# Mutations in a nanobody designed against RraB

Target, the ribonuclease E inhibitor RraB from Flavobacteriaceae (possibly a single domain of it): MKLIDKSTILEVFEDIRQKGEWDINRELLYGYFFLDENRQKLKTVGDNLKKNGYTFVDIFKAESEENEKAEMYYLHIEKVEIHSVDSLFERNIEFYKVAEKFGINSYDGFDIGDV

Starting nanobody (VHH, 122 residues): QVQLQESGGGLVQAGGSLRLSCAASGTLLSTSSAGWYRQAPGKEREFVATISRRGRTNYADSVKGRFTISRDNAKNTVYLQMNSLKPEDTAVYYCAVLGYRVGLRSRTYHYWGQGTQVTVSS

Backbone model:
């Protein structure tokens, strides 16, 4: 299992602070991405997470990597949240476990944007 | 492949107006925040305006009240209306799609256009 480590999250948070475009200490829009070849599995995860306060954004085709045998798809869900480095790291661990629970190929990380 | 193409720059007299456009391909602007930045010769690129995916705008103090950012999701295009232009607004203006995507298969910190020159004469 590959993890996005805390140093990577810290680097992103420091870049946001340095640029001053957004306040990292306020609510921001956090997106989360699951990757699988089976769109119905992704929809099931998305529907489950909607019950837990996440917004279902989309299921869309992932860019093909060389030598992939099947088309891959992303589930994109999102939530307006306040995170620290530690809390976002723990959220990533939570979603690695969600991917395992639902038999999803991988949890493929997050994005951060403004609301 | 995400590409951003700015247009609408040019030479204008002080007090005049210009409207910059940024057409995106390879991504949907409706799913991201977008912005305009500018860079004068010998200076660092600076923030001008942003618009979040839900429509919240933010402006640098130097342009508040004169510049307006907007977006047309159907045309996948972001705009910067620049009014009451001053010589100090002279710069190359860059469109950006803003966001910090961190994943196992991809990592992208903002996408940038090639820029369009704006020159404001006295």
């Amino acid at each position: 299992m590959k993890l996005i480590d805390k140093s990577t999250i810290l680097e992103v948070f420091e870049d946001i602070r340095q640029k001053g475009e957004w306040d990292i200490n306020r609510e921001l829009l956090y997106g989360y991405f699951f990757l699988d070849e089976n769109r119905q599995k992704l929809k099931t995860v998305g529907d489950n997470l909607k019950k837990n306060g996440y917004t279902f954004v989309d299921i869309f085709k992932a860019e093909s990597e060389e030598n992939e045998k099947a088309e891959m798809y992303y589930l994109h869900i999102e939530k307006v949240e306040i995170h620290s480095v530690d809390s976002l790291f723990e959220r990533n661990i939570e979603f690695y476990k969600v991917a395992e629970k639902f038999g999803i190929n991988s949890y493929d990380g997050f994005d951060i944007g403004d609301v | 492949q995400v590409q951003l193409q700015e247009s609408g720059g040019g030479l204008v007299q002080a007090g005049g107006s210009l409207r910059l456009s940024c057409a995106a391909s390879g991504t949907l602007l409706s799913t991201s925040s977008a912005g305009w930045y500018r860079q004068a010769p010998g200076k660092e690129r600076e923030f001008v305006a942003t618009i979040s995916r839900r429509g919240r705008t933010n402006y640098a103090d130097s342009v508040k009240g004169r510049f307006t950012i907007s977006r047309d999701n159907a045309k996948n295009t972001v705009y910067l209306q620049m009014n009451s232009l001053k010589p100090e607004d002279t710069a190359v203006y860059y469109c950006a799609v803003l966001g910090y995507r961190v994943g196992l298969r991809s990592r992208t910190y903002h996408y940038w256009g090639q820029g369009t020159q704006v020159t404001v004469s006295s």

The site was largely acidic, spanning helical residues from T8 to K19, strand residues including E78 and D108 to I112, and neighboring loops. In the starting design, the binder's CDR3 paired its backbone with target F110 and I112, while CDR2 reached E78 and the C-terminal D114 and V115.

All structures were predicted by computation, and all outcomes came from assessing their interfaces, not from experiment. Both chains are numbered sequentially, without an antibody numbering scheme. Each variant was built on and compared with the incumbent, the best design up to that point.

## Variant 1: S33F, R53G and Y100W

Predicted affinity fell with S33F, R53G and Y100W. In CDR2, glycine gave up R53's salt bridge to target E78 and its contact with L29. In CDR3, W100 still lay against the target helix but lost tyrosine's hydrogen bond to K19. F33 in CDR1 reached target G20 and W22, yet binder L98 lost W22 and Y37 lost its hydrogen bond to E21. The added aromatic contacts apparently did not offset these losses.

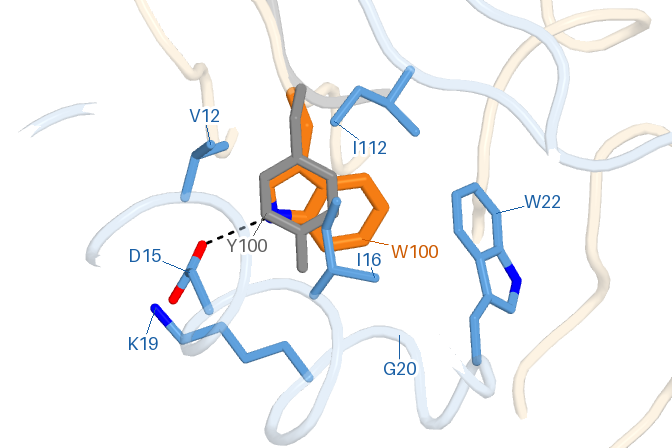
Y100W beside target V12, D15, I16, K19 and W22, with the old side chain gray, the new one orange and target residues blue. Here and below, any dashes link polar atoms that lie close in one sampled model; a bond that most other predictions lack is treated as absent in the text.

## Variant 2: R53A and H110K

R53A with H110K was predicted to be severely damaging, and the complex could not be modelled reliably. Alanine could not replace R53's salt bridge to target E78, and lysine might not reproduce the geometry of H110's hydrogen bond to target E21. Either could have been responsible.

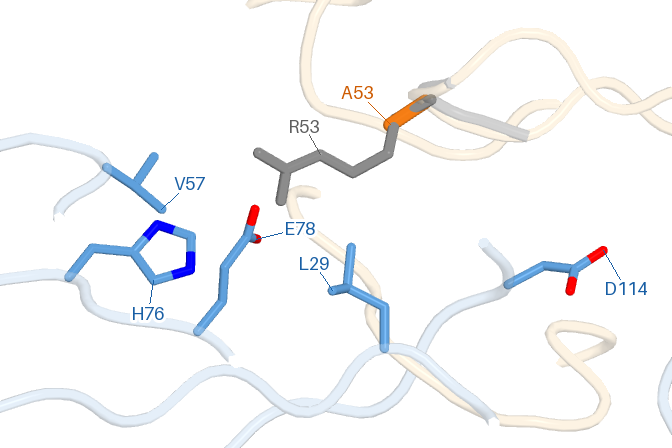
R53A near target L29, H76 and E78, with the variant superimposed on the earlier design's pose.

## Variant 3: G103T and Y109R

The CDR3 pair G103T and Y109R was predicted to boost binding greatly, and this variant became the incumbent. G103 had only grazed target I4, D108 and G109, whereas threonine rested against D108. R109 lost tyrosine's contact with target V12 and found no lasting partner. Elsewhere, binder F47 and T50 gained contact with target E21, and R54 with L29, although R101 lost its bonds to D108 and Y100 its hydrogen bond to D15. Threonine may have stiffened the loop, and arginine may have suited the acidic surface, but neither was tested alone.

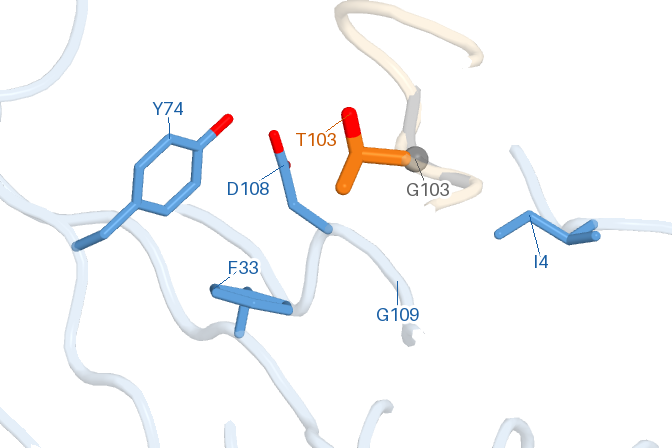
G103T among target I4, F33, Y74, D108 and G109.

## Variant 4: S52P, R56F and V102P

With S52P, R56F and V102P, the nanobody was predicted to bind much worse, and no dependable binding mode emerged. Binder V102 had shared a backbone hydrogen bond with target F110, and proline, lacking an amide hydrogen, could have broken this pairing. In CDR2, P52 lacked the hydroxyl of S52, which had bonded to the backbone of target V115, and F56 removed a positive charge beside D114.

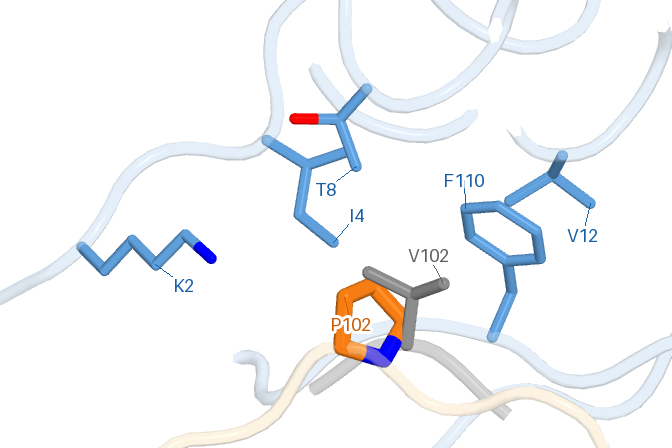
V102P beside target I4, V12 and F110.

## Variant 5: R54Y, R56K and Y100F

R54Y, R56K and Y100F together were predicted to diminish binding sharply. Y54 reduced a salt bridge with target E78 to a hydrogen bond, while K56 gained a salt bridge with D114. F100 kept its backbone pairing with target I112 but, without a hydroxyl, lost the hydrogen bond to E21. Binder Y37 and T50 also lost E21, suggesting that a weaker hold on this glutamate contributed.

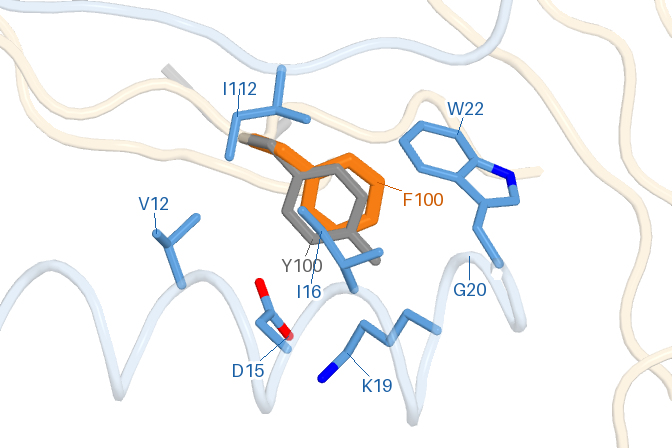
Y100F beside target D15, I16, K19, W22 and I112.

## Variant 6: R105D and R107I

Predicted affinity fell steeply with the CDR3 mutations R105D and R107I. R105 had formed salt bridges with target E65 and E68 and hydrogen-bonded to the E63 backbone. Aspartate, probably repelled by this acidic loop, held no persistent contact. I107 exchanged a salt bridge with target E11 for packing against T8, E11 and V12. The nanobody also settled differently, with F47 and T50 leaving target E21.

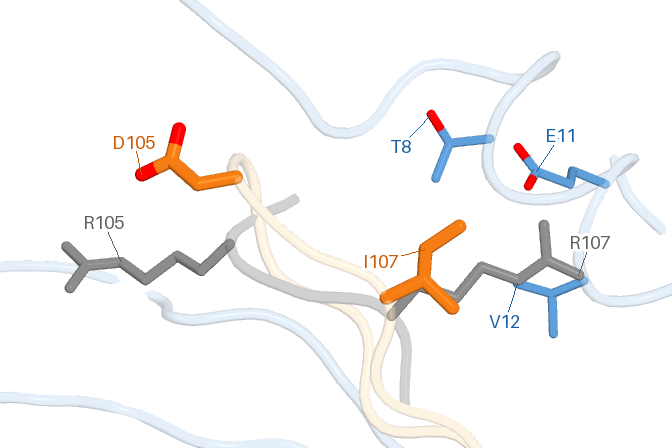
R105D and R107I with target T8, E11 and V12, the old binder superimposed on the new pose.

## Variant 7: T50Y and R105N

Combining T50Y and R105N was predicted to be highly damaging, leaving the nanobody's placement uncertain. Short, neutral asparagine could not replace R105's salt bridges to target E65 and E68. In CDR2, tyrosine may have crowded target E21, against which the smaller T50 had rested.

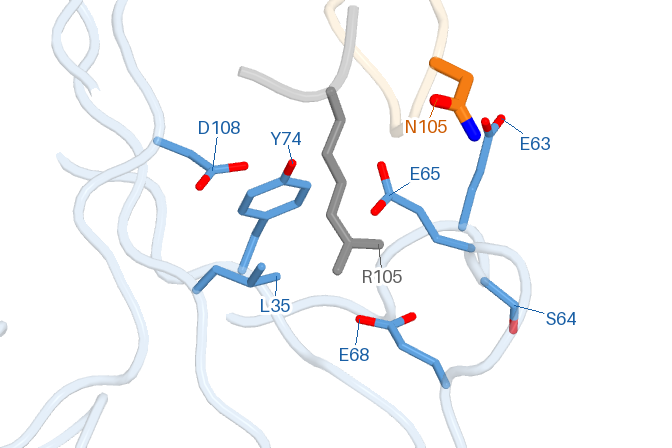
R105N near target E63, E65 and E68, with the variant superimposed on the earlier design's pose.

## Variant 8: R56K, R105N and R107K

The variant carrying R56K, R105N and R107K was predicted to bind far worse. K56 formed a salt bridge with target D114, and K107 preserved the one with E11, but N105 disengaged from the acidic loop. The nanobody was repositioned, and its Y37 and F47 lost target E21. Since both lysines kept their charge and partners, losing R105 was the likeliest cause, though it was not isolated.

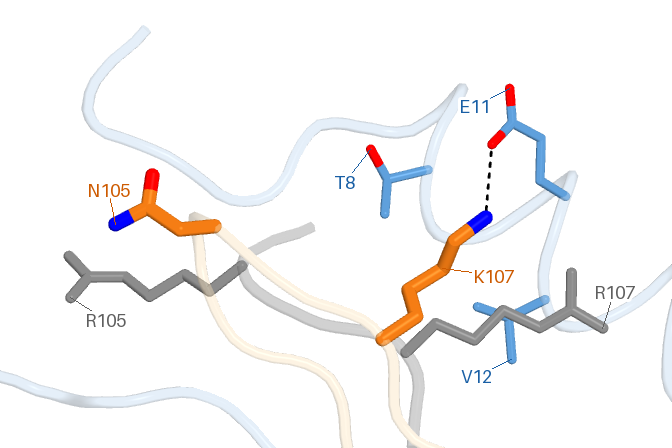
R105N and R107K with target T8, E11 and V12, the old binder superimposed on the new pose.

## Variant 9: Y100N, T103Y and H110D

Y100N, T103Y and H110D were predicted to diminish binding severely, and no credible complex was obtained. Asparagine was probably too small and polar to cover target V12, I16, W22 and I112 as Y100 had. D110 put a negative charge where histidine had hydrogen-bonded to target E21, and Y103 may have been too bulky beside D108.

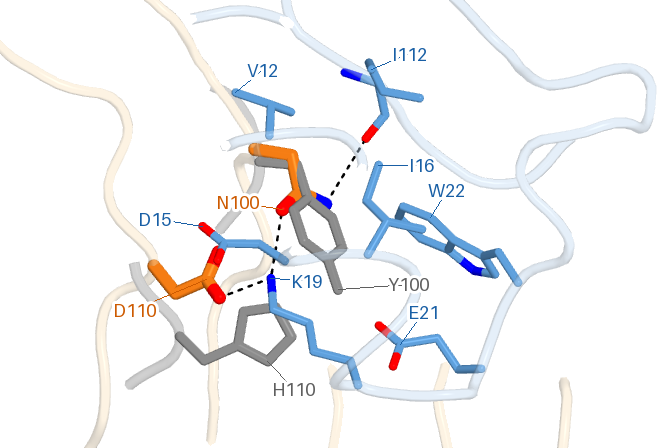
Y100N and H110D with target V12, I16, K19, E21 and W22.

## Variant 10: R53Y, Y100F and R101T

A large fall in predicted affinity followed R53Y, Y100F and R101T, and the binding mode was unresolved. The mutations removed the groups behind R53's salt bridge to target E78, Y100's hydrogen bond to E21 and R101's salt bridge to D111. Losing three partners for target carboxylates plausibly explained the result.

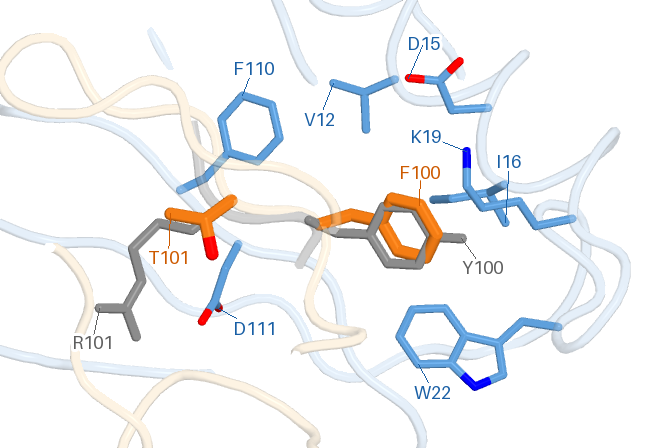
Y100F and R101T with target D15, I16, W22, F110 and D111.

## Variant 11: L104A and R107V

In CDR3, L104A with R107V was predicted to be strongly damaging. A104 touched target K2 and L3 but lost leucine's packing and backbone hydrogen bond with D108. V107 contacted target V12 but could not form the salt bridge to E11. Binder Y37, F47 and T50 also lost packing with E21, suggesting effects beyond the loop.

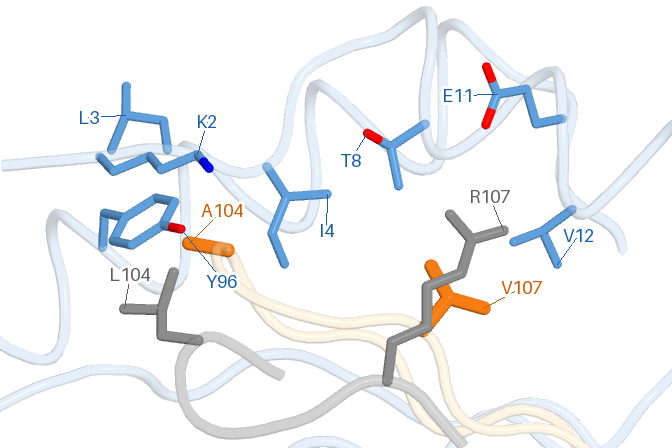
L104A and R107V with target K2, L3, E11 and V12.

## Variant 12: S33D, A34L and G55R

S33D, A34L and G55R were predicted to be advantageous, and the incumbent now carried them alongside G103T and Y109R. In CDR1, S33 had only brushed target W22 and D114, whereas aspartate lay against W22 and hydrogen-bonded to the D114 backbone. A carboxylate can accept such a bond from a backbone amide even on an acidic target. Positions 34 and 55 made no sustained target contact before or after. D33 offered the most direct explanation, but indirect effects of L34 or R55 remained possible.

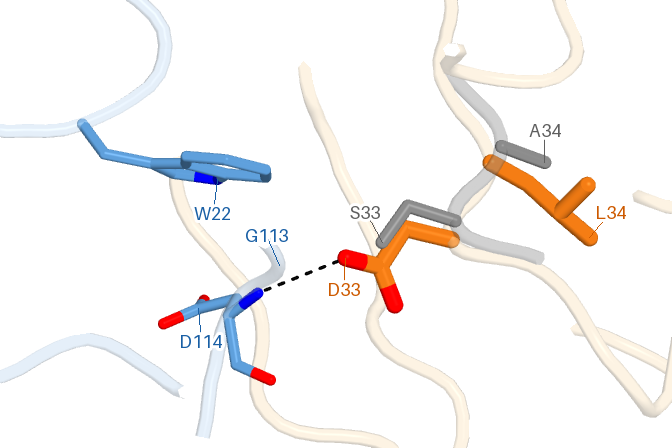
S33D and A34L with target W22, G113 and D114.

## Variant 13: L104A and T108I

The nanobody was predicted to bind worse with L104A and T108I. A104 retained backbone hydrogen bonding to target D108 but lost leucine's packing against K2 and D108. Binder position 108 did not engage the target as either residue. The lost packing may have outweighed new contacts from binder T103 to target F33 and G109, and from R105 to Y74.

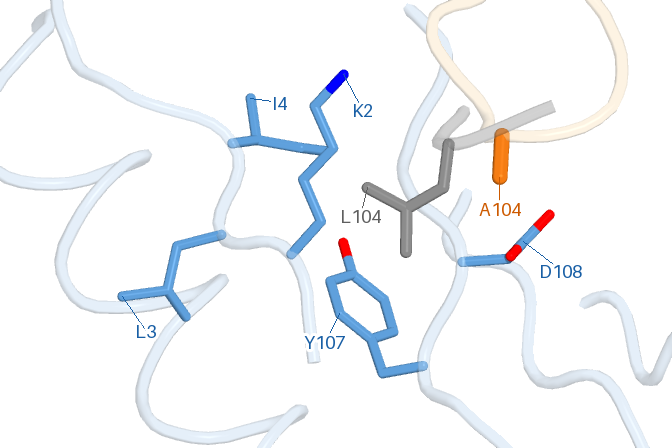
L104A near target K2, L3 and D108.

## Variant 14: L104A and R107V

Introduced into the updated incumbent, L104A and R107V were again predicted to diminish binding greatly. A104 lost its backbone bond to target D108, and V107 gave up the E11 salt bridge while only skimming T8 and V12. Binder R101 gained a salt bridge to D108, but R53 lost its own to E78. The larger decline than in variant 13 suggested a role for R107.

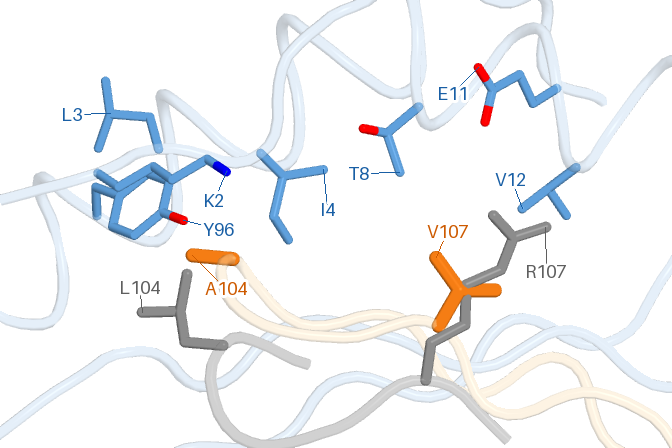
L104A and R107V with target K2, L3, T8, E11 and V12.

## Variant 15: N58Y and L104A

Predicted affinity fell markedly with N58Y and L104A. In CDR2, tyrosine lost N58's hydrogen bond to target D114 and made only glancing contact with E21 and W22. A104 kept just a marginal contact with target D108. The salt bridges from binder R53 to E78 and R107 to E11 also disappeared, suggesting a general loosening of the interface.

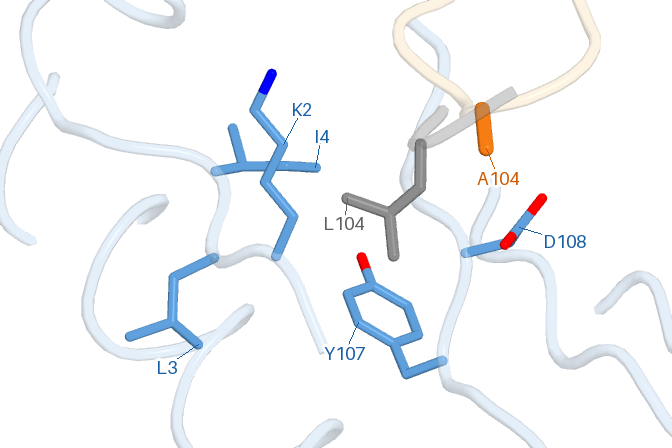
L104A near target K2, I4 and D108.

## Variant 16: D33M and R53I

D33M with R53I was predicted to be very damaging, and the nanobody could not be placed with any certainty. Methionine lacked the carboxylate with which D33 had bonded to the backbone of target D114, and isoleucine could not form a salt bridge with E78. Both put hydrophobic groups where polar ones had partners, which probably contributed.

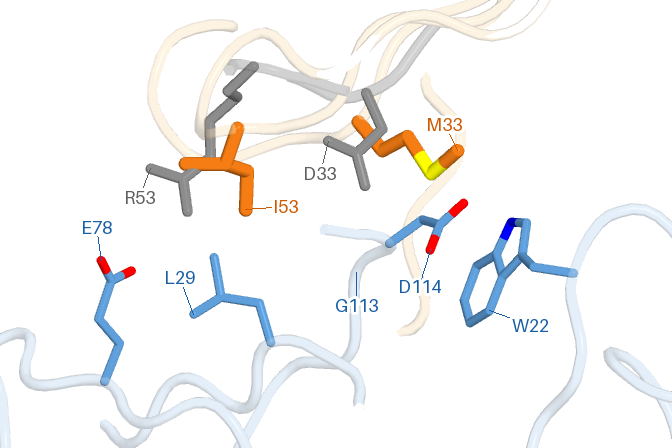
D33M and R53I with target W22, L29, E78 and D114.

## The final design

Variant 12 was the best overall. It carried S33D, A34L, G55R, G103T and Y109R, had a confidently modelled interface, and was predicted to bind far better than the starting nanobody.

Final sequence: QVQLQESGGGLVQAGGSLRLSCAASGTLLSTSDLGWYRQAPGKEREFVATISRRRRTNYADSVKGRFTISRDNAKNTVYLQMNSLKPEDTAVYYCAVLGYRVTLRSRTRHYWGQGTQVTVSS

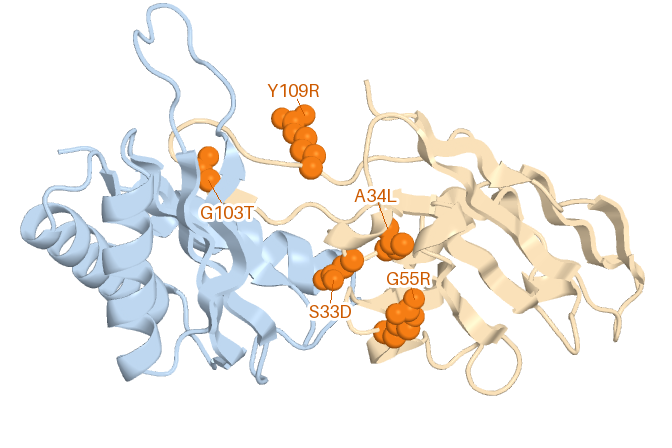
The final complex, with the target pale blue, the binder pale orange and side chains that differ from the start as orange spheres.

## What this target wants from a binder

Because mutations were always combined, preferences at single positions were inferred. The predictions favored a CDR3 whose backbone paired with target I112, F110 and D108 through binder positions 100, 102 and 104. Tyrosine at 100 supplied a ring for the hydrophobic patch around target V12, I16 and W22, and a hydroxyl for E21. Valine at 102 covered I4 and F110, threonine at 103 fitted against D108, and leucine at 104 reached K2.

Around this core, the predictions favored long, positive side chains facing target carboxylates: R53 at E78, R101 at D111, R105 at E65 and E68, and R107 at E11. Compact polar residues suited the target's C-terminus, where binder D33, S52 and N58 hydrogen-bonded to D114 or V115. Binder Y37, F47, T50 and H110 surrounded target E21, and loss of these contacts recurred in variants predicted to bind worse.

The predictions argued against combinations that removed those positive charges, shortened L104, replaced Y100, put proline in the paired backbone, or placed acidic residues opposite target E21 or E65. New hydrophobic contacts did not compensate in variants that gave up salt bridges.